# Mutating a minibinder against a carrier domain-containing protein

The target is a carrier domain-containing protein from Pseudofrankia, and the sequence shown may be just one of its domains.

Target sequence: MRYADELCELLTTEGFVDVDVDLTADEPLLSTGVLDSLELVRLVGALTDRYGVAIAGNDLNFGNFETCSRISLLLERLMARVAADRVAAD

Starting minibinder: MSEEEKKIIEELLEEALRFLEEYGIDPEKYRERLQDFLKDALEIIEEVEDELDLEQIRALASMALAARLARIISRFKKENS

This is the structural model for those sequences.
Amino acid sequence: MRYADELCELLTTEGFVDVDVDLTADEPLLSTGVLDSLELVRLVGALTDRYGVAIAGNDLNFGNFETCSRISLLLERLMARVAADRVAAD
Amino acid sequence: MSEEEKKIIEELLEEALRFLEEYGIDPEKYRERLQDFLKDALEIIEEVEDELDLEQIRALASMALAARLARIISRFKKENS
């Protein structure tokens, strides 16, 4: 999970979760309420800005955002797609 | 709010209320709160994402709604176990 530790830190430092939460990469975020449901929408915006990816369609689902590990896997797939598109455009 | 966005809210709300009913949860206790939640979600979607089409808006709102429903169901199960 390339980005998992970074995402745990980002969620804590940017105030998406309580600073007193000892957030690990596999901590359930949505079902437990550690991450608020409306904050999830803001998080998608923050990730698109920070990582330069578009999160759209079927990728916008509960399972992809339930843990930092899952978000990391999603970002890895999306960033690989961005890199492939740039190569094709050259 | 556009007519298309009002339709998205209506459709997602009806789906959510049917889902709660299947879990034995009185949907009328949540109707107004879930409608307000969806309005808030769409407002945030438009703030954080530019130039989204309706399918994208629906997908984001649906995901946020699923997260909210998971919380409601979890609380209901704990209170009634």

Every structure and binding outcome described here is a computational prediction, not a measurement.

## 1. p.Ala70Gln

The p.Ala70Gln mutant is level with the starting design by the score. Ala70, in the binder's third helix, touches target Phe62. The longer glutamine keeps that contact and also reaches target Ser31, so there appears to be room here, but filling it brings no evident gain. The starting sequence remains the working design.

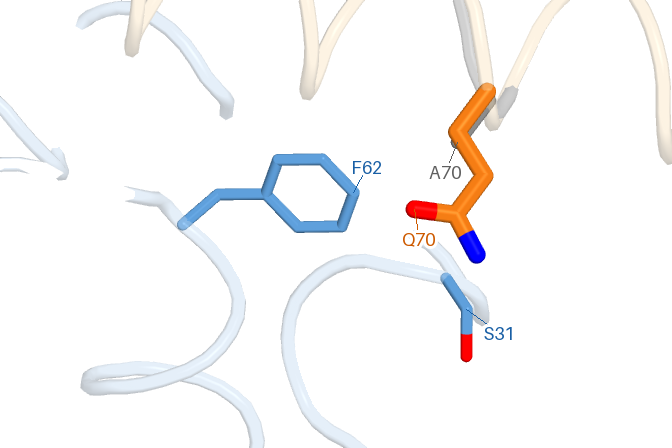
Close-up of p.Ala70Gln near target Ser31 and Phe62, with the old side chain in gray, the new one in orange and target residues in blue. These views use one predicted model apiece and draw its polar contacts as dashes; only those that persist from model to model count as bonds in the text.

## 2. p.Gln56Pro/p.Leu60Gln

Together, p.Gln56Pro/p.Leu60Gln are expected to reduce affinity sharply. In the working design's third helix, Gln56 touches target Ala56 and hydrogen-bonds to the backbone of target Gly57, while binder Leu60 rests against target Val44 and Leu60. The mutant cannot be placed reliably on the target. Proline lacks a hydrogen-bonding side chain, and glutamine brings a polar group to a hydrophobic patch, so either could be responsible. Both are discarded.

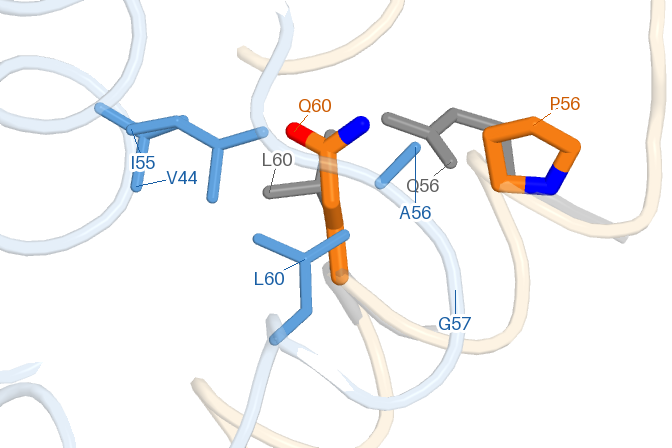
The p.Gln56Pro/p.Leu60Gln mutant laid onto the earlier design's pose, beside target Val44, Ala56, Gly57 and Leu60.

## 3. p.Phe37Ile

With p.Phe37Ile, the binder is far less likely to bind, by the model. Phe37, in the second helix, covers target Ser37 and Leu38, whereas isoleucine reaches only Leu38. Binder Arg68 also loses its backbone hydrogen bond to target Ser37, and a new salt bridge from binder Arg71 to target Asp36 does not compensate. Hydrophobicity alone seems insufficient here, and the broad ring may help seat the binder. Phe37 stays.

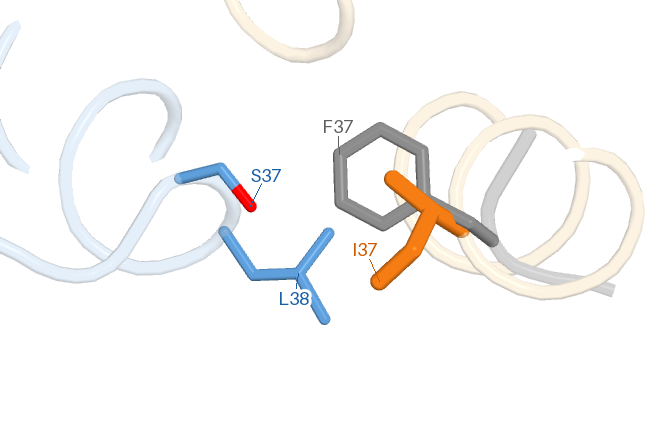
Close-up of p.Phe37Ile with target Ser37 and Leu38.

## 4. p.Phe37Tyr/p.Ile45Pro

The double mutant p.Phe37Tyr/p.Ile45Pro is greatly inferior by the score and is dropped. In the working design, Phe37 meets target Ser37 and Leu38, and Ile45, further along the second helix, meets target Val41. No dependable binding arrangement emerges for the mutant. Proline has no backbone NH for helical hydrogen bonding, making it a plausible culprit, but tyrosine's added hydroxyl cannot be cleared of blame.

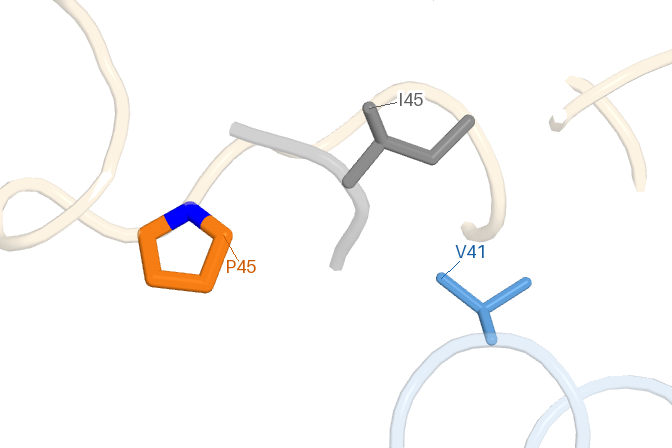
The p.Ile45Pro mutation near target Val41, with the mutant laid onto the earlier design's pose.

## 5. p.Ala67Leu

A large drop in affinity is predicted for p.Ala67Leu. Ala67, in the binder's third helix, nestles against target Leu30 and Ser37. Leucine keeps both and adds target Phe62, but neighboring contacts shift. Binder Ala59 leaves target Leu60, for instance, and binder Arg71 trades its contact with target Gly33 for a hydrogen bond to the backbone of target Leu30. The extra bulk probably displaces a closely fitted helix, and alanine is retained.

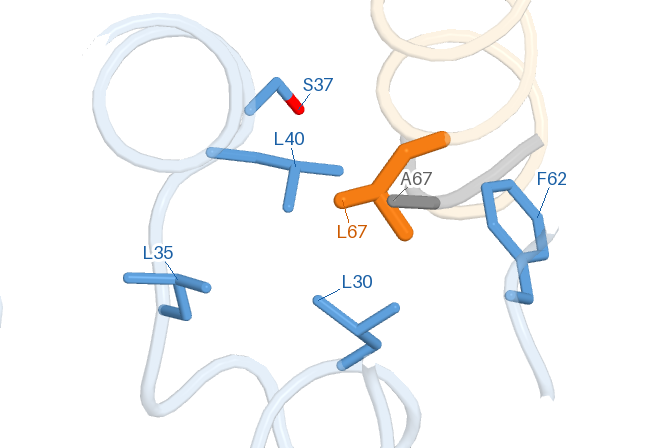
Close-up of p.Ala67Leu among target Leu30, Leu35, Ser37, Leu40 and Phe62.

## 6. p.Ile44Lys/p.Gln56Met

By the model, p.Ile44Lys/p.Gln56Met makes binding much less likely. Ile44, in the binder's second helix, lies against target Leu38, Val41 and Arg42, and binder Gln56 supplies the hydrogen bond to target Gly57. The mutant's position on the target is uncertain. Lysine would put a positive charge beside hydrophobic residues and an arginine, while methionine cannot replace glutamine's amide. Both explanations are plausible, and neither mutation is kept.

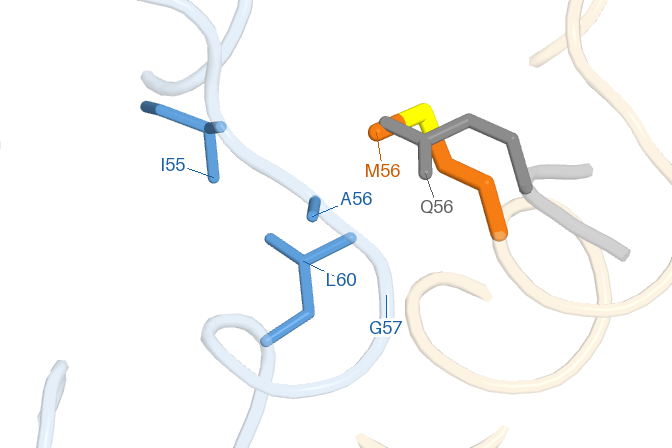
Close-up of p.Gln56Met with target Ile55, Ala56, Gly57 and Leu60.

## 7. p.Asp40Phe

The p.Asp40Phe mutant is far inferior by the score. Asp40, in the binder's second helix, sits against target Leu38. A hydrophobic ring might seem a natural partner for leucine, yet phenylalanine only grazes it. The ring may fit poorly at this spot, although so small a change in contact does not fully explain so large a decline. The working design keeps its aspartate.

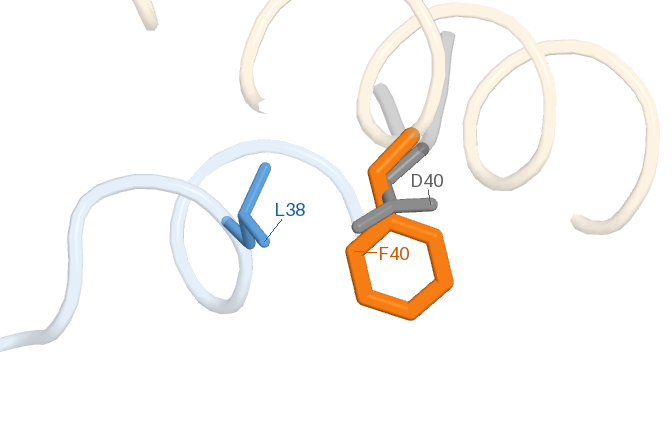
Close-up of p.Asp40Phe beside target Leu38.

## 8. p.Glu47Arg/p.Leu60Val

Affinity is expected to fall steeply with p.Glu47Arg/p.Leu60Val. Glu47, in the binder's second helix, forms a salt bridge with target Arg42, and binder Leu60 touches target Val44 and Leu60. The model settles on no trustworthy complex for the mutant. Reversing the charge would turn attraction into repulsion, while the shorter valine could leave a hydrophobic gap. Their effects cannot be separated, and both are rejected.

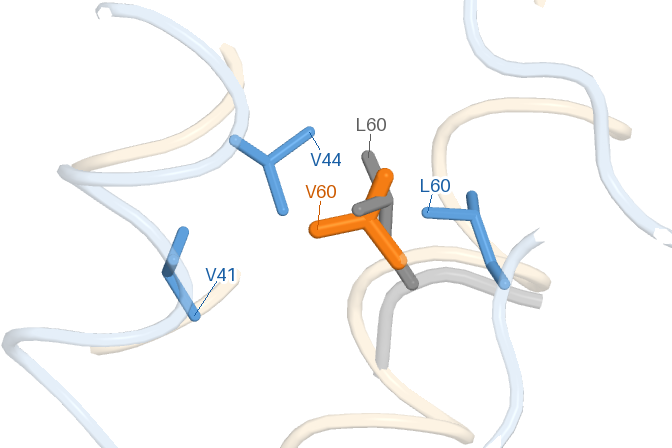
Close-up of p.Leu60Val with target Val41, Val44 and Leu60.

## 9. p.Glu49Phe

The p.Glu49Phe mutation is expected to enhance affinity. Glu49, in the loop between the binder's second and third helices, only brushes target Val44, Gly45 and Thr48. Phenylalanine settles firmly onto Val44 and Gly45. Because glycine has no side chain, it leaves an open spot on the target helix that probably suits a flat ring better than a carboxylate.

Elsewhere, binder Met63 gains target Val44 and binder Arg71 gains target Thr32, while binder Gln56 and Leu60 lose touch with target Ala56 and Val44, respectively. This mutant becomes the working design.

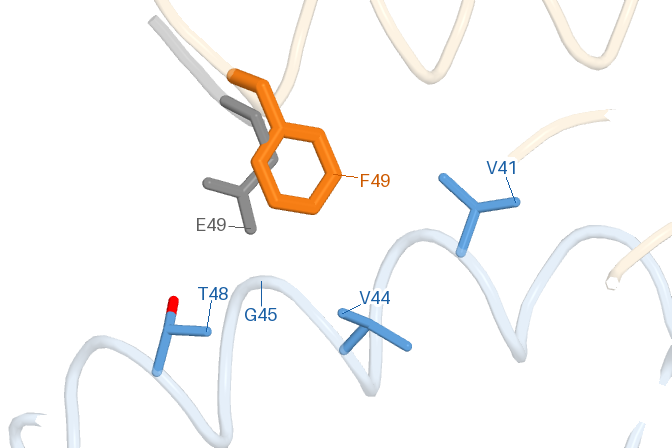
Close-up of p.Glu49Phe with target Val41, Val44, Gly45 and Thr48.

## 10. p.Ile44Val/p.Leu52Glu

Against the new working design, p.Ile44Val/p.Leu52Glu leaves predicted affinity about the same. Valine at binder position 44 keeps target Val41 and Arg42 but falls short of Leu38. Loop position 52 has no lasting contact as either leucine or glutamate. Binder Gln56 gains a hydrogen bond to the backbone of target Ile55, while a few contacts elsewhere slip, including that of binder Asp40 with target Leu38. The changes may cancel out, and the pair is not adopted.

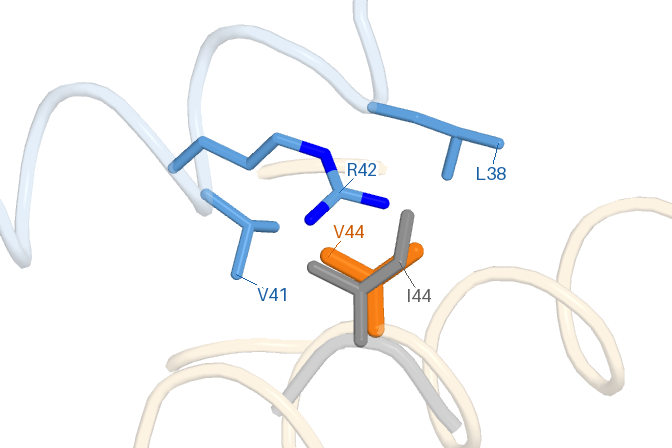
Close-up of p.Ile44Val with target Leu38, Val41 and Arg42.

## 11. p.Ala59Val/p.Met63Ile

The p.Ala59Val/p.Met63Ile mutant is much less likely to bind, by the model. In the third helix, valine firms up the faint contact of Ala59 with target Leu60. Met63 reaches target Leu40, Val44, Leu60, Asn61 and Phe65, and isoleucine keeps all but Val44. Binder Ala67 also loses a contact with target Phe62. Both new side chains branch next to the backbone, which may suit this snug helix poorly, but neither is tested alone. Both are left behind.

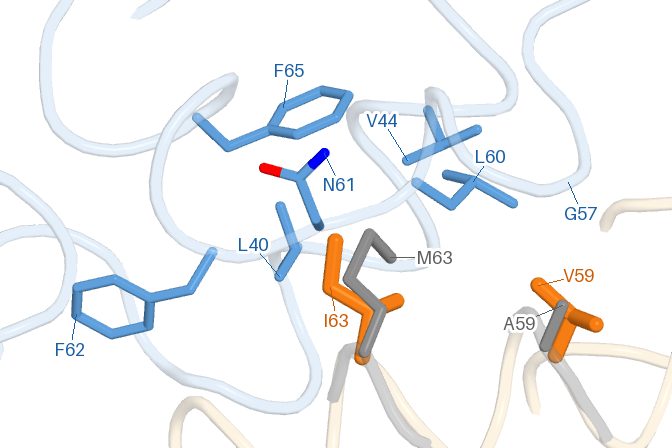
Close-up of p.Ala59Val/p.Met63Ile with target Leu40, Val44, Leu60, Asn61 and Phe65.

## 12. p.Phe37Arg/p.Ala59Ile

By the score, p.Phe37Arg/p.Ala59Ile is inferior to the working design. Replacing the ring at binder position 37, arginine forms a salt bridge with target Asp36 and a hydrogen bond to Ser37 while still touching Leu38. Isoleucine at binder position 59 extends to target Gly57 and Leu60. However, binder Met63 and Ala67 lose contacts, and the backbone hydrogen bond from binder Arg68 to target Ser37 disappears, as it does with p.Phe37Ile. That recurrence suggests the ring helps position this bond, though Ile59 may share the blame. Neither mutation is kept.

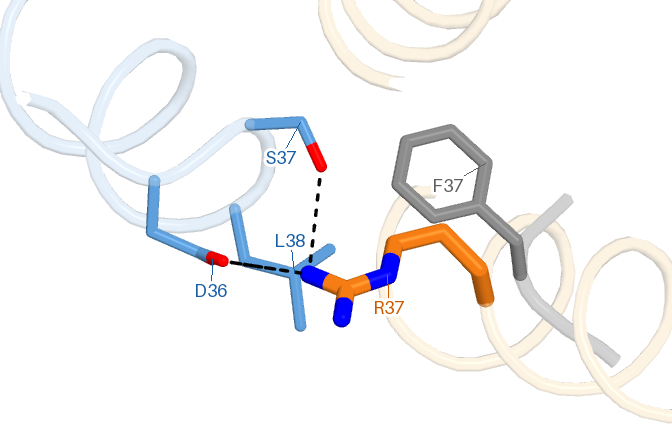
Close-up of p.Phe37Arg with target Asp36, Ser37 and Leu38.

## 13. p.Ala59Ser

No real change in affinity is expected from p.Ala59Ser. Like alanine, serine just skims target Leu60, and the only contact lost is between binder Arg71 and target Thr32. This position apparently accepts a small side chain, polar or not. Ala59 remains in the working design.

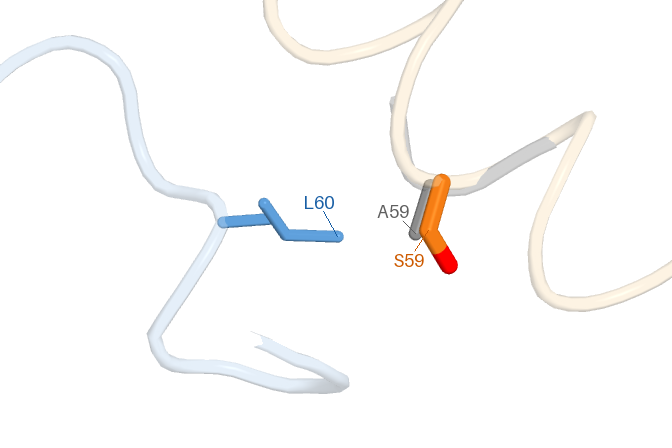
Close-up of p.Ala59Ser beside target Leu60.

## 14. p.Arg68Ala/p.Arg71Tyr

The p.Arg68Ala/p.Arg71Tyr mutant is about as likely to bind as the working design, by the model. Both positions lie in the binder's third helix. The hydrogen bond from position 68 to target Ser37 uses the binder's backbone, so it survives the change to alanine. Tyrosine at 71 covers target Thr32 and Gly33, as arginine does. Neither positive charge seems essential, but the pair offers no advantage and is not carried forward.

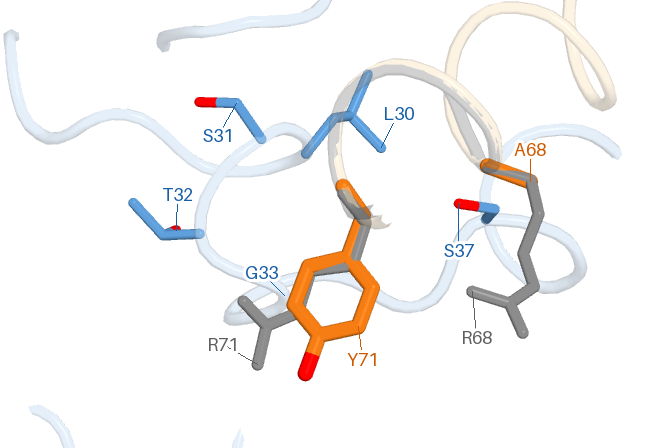
Close-up of p.Arg68Ala/p.Arg71Tyr with target Thr32, Gly33 and Ser37.

## 15. p.Asp40Phe/p.Ile44Tyr

Combining p.Asp40Phe/p.Ile44Tyr is expected to reduce affinity. Phenylalanine at binder position 40 fails to hold aspartate's contact with target Leu38, while tyrosine at 44 retains target Leu38, Val41 and Arg42. Binder Ile45 and Val48 gain target Val41, but the salt bridge from binder Glu47 to target Arg42 breaks, and binder Met63 and Ala67 lose contacts. The two rings may shift the second helix. Since Phe40 also fares badly alone, tyrosine is not necessarily at fault. The pair is set aside.

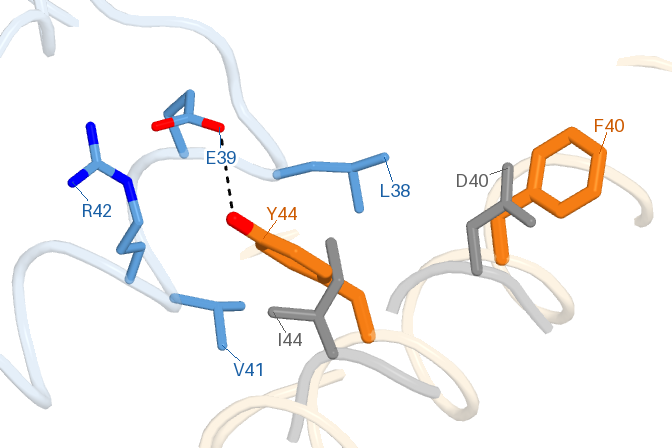
Close-up of p.Asp40Phe/p.Ile44Tyr with target Leu38, Glu39, Val41 and Arg42.

## 16. p.Met63Leu/p.Arg71Leu

The p.Met63Leu/p.Arg71Leu mutant is superior by the score. Leucine at binder position 63 keeps target Leu40, Leu60, Asn61 and Phe65, and gives up Val44, which binder Leu60 now touches again. Leucine at 71 takes over arginine's contacts with target Thr32 and Gly33, while binder Ala67 loses target Phe62.

With so similar an interface, the contacts do not readily explain the gain. Leucine favors helices and is less flexible than either original residue, so it may cost less to hold in place. Neither mutation can be credited alone, and both join Phe49 in the working design.

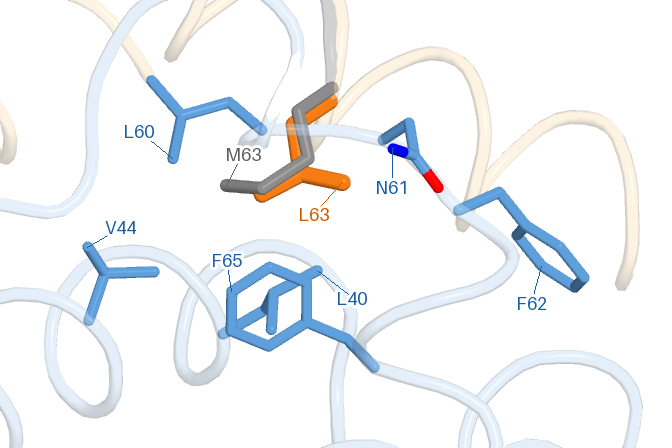
Close-up of p.Met63Leu with target Leu40, Val44, Leu60, Asn61, Phe62 and Phe65.

## 17. p.Ala67Ile

The model makes binding far less likely with p.Ala67Ile. Isoleucine adds target Phe62 to alanine's contacts with Leu30 and Ser37, and binder Ala64 now touches target Ser37. In exchange, binder Asp40 leaves target Leu38, binder Leu63 leaves target Phe65, and the backbone hydrogen bond from binder Arg68 disappears. As with leucine here, a larger side chain seems to pry the surrounding interface out of place. Ala67 stays.

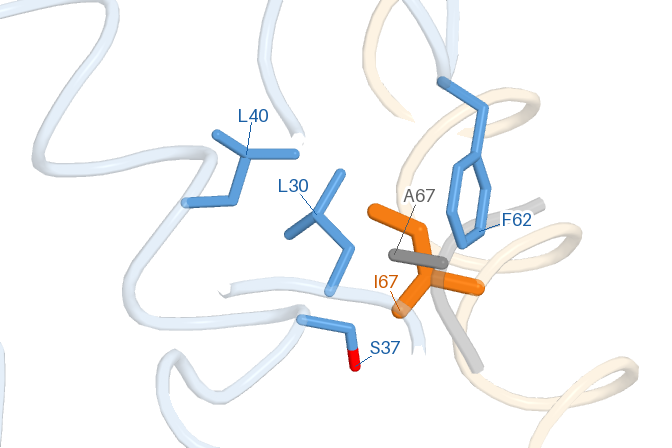
Close-up of p.Ala67Ile among target Leu30, Ser37, Leu40 and Phe62.

## 18. p.Glu47Leu/p.Ala59Pro

Lower affinity is predicted for p.Glu47Leu/p.Ala59Pro. Leucine at binder position 47 forfeits the salt bridge to target Arg42 and finds no stable contact in its place. Proline at 59 touches target Leu60, as alanine does, but may strain the binder's third helix. Either could account for the decline, and the working design is unchanged.

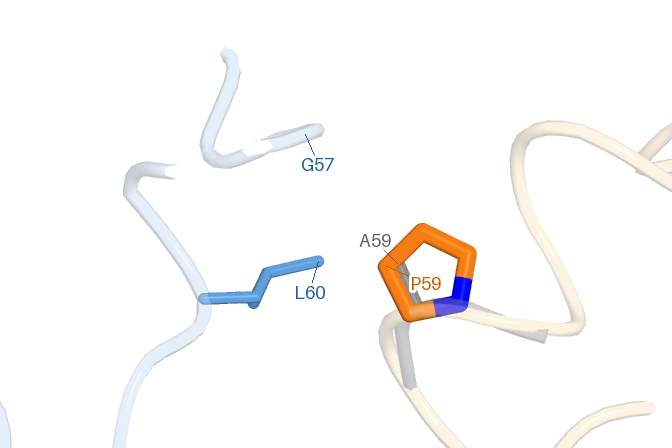
Close-up of p.Ala59Pro with target Gly57 and Leu60.

## The final design

The best design carries p.Glu49Phe/p.Met63Leu/p.Arg71Leu. It is far superior to the starting design by the score, and its interface is predicted with confidence.

Final sequence: MSEEEKKIIEELLEEALRFLEEYGIDPEKYRERLQDFLKDALEIIEEVFDELDLEQIRALASLALAARLALIISRFKKENS

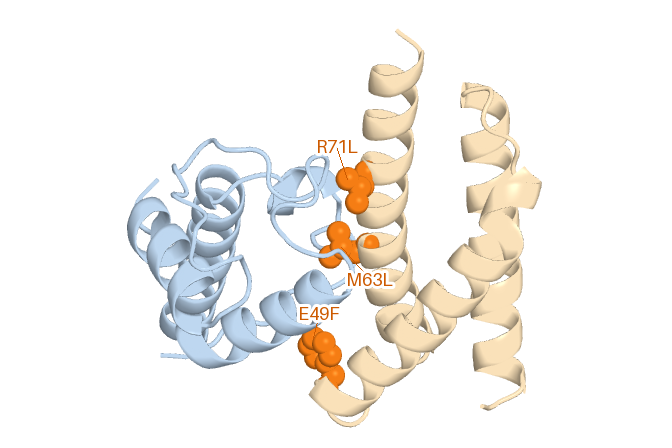
The whole final complex, with the target in pale blue, the binder in pale orange and side chains that differ from the start as orange spheres.

## What the predictions favor against this target

The predictions favor a largely hydrophobic face built from two helices and their connecting loop. On the binder, that means phenylalanine at 37 against target Ser37 and Leu38, a medium aliphatic residue at 44 against target Val41, and phenylalanine at 49 over target Val44 and Gly45. Leucines at binder positions 60 and 63 cover the patch formed by target Leu40, Val44, Leu60 and Phe65. Leu63 is favored in combination with Leu71, which lies over target Thr32 and Gly33.

Binder position 67 needs to stay small, and alanine or serine suits 59. Polar contacts worth preserving run from binder Glu47 to target Arg42, from binder Gln56 to the backbone of target Gly57, and from the backbone of binder residue 68 to target Ser37, although none is tested in isolation. Binder positions 52, 68 and 70 appear tolerant of other side chains.

The clearest things to avoid are bulk at binder position 67, phenylalanine at 40 and isoleucine in place of the ring at 37. Helical prolines and positive charges facing target Arg42 also look unfavorable, though that evidence comes only from double mutants. Throughout, an added contact is not enough to raise predicted affinity, especially when it unsettles its neighbors.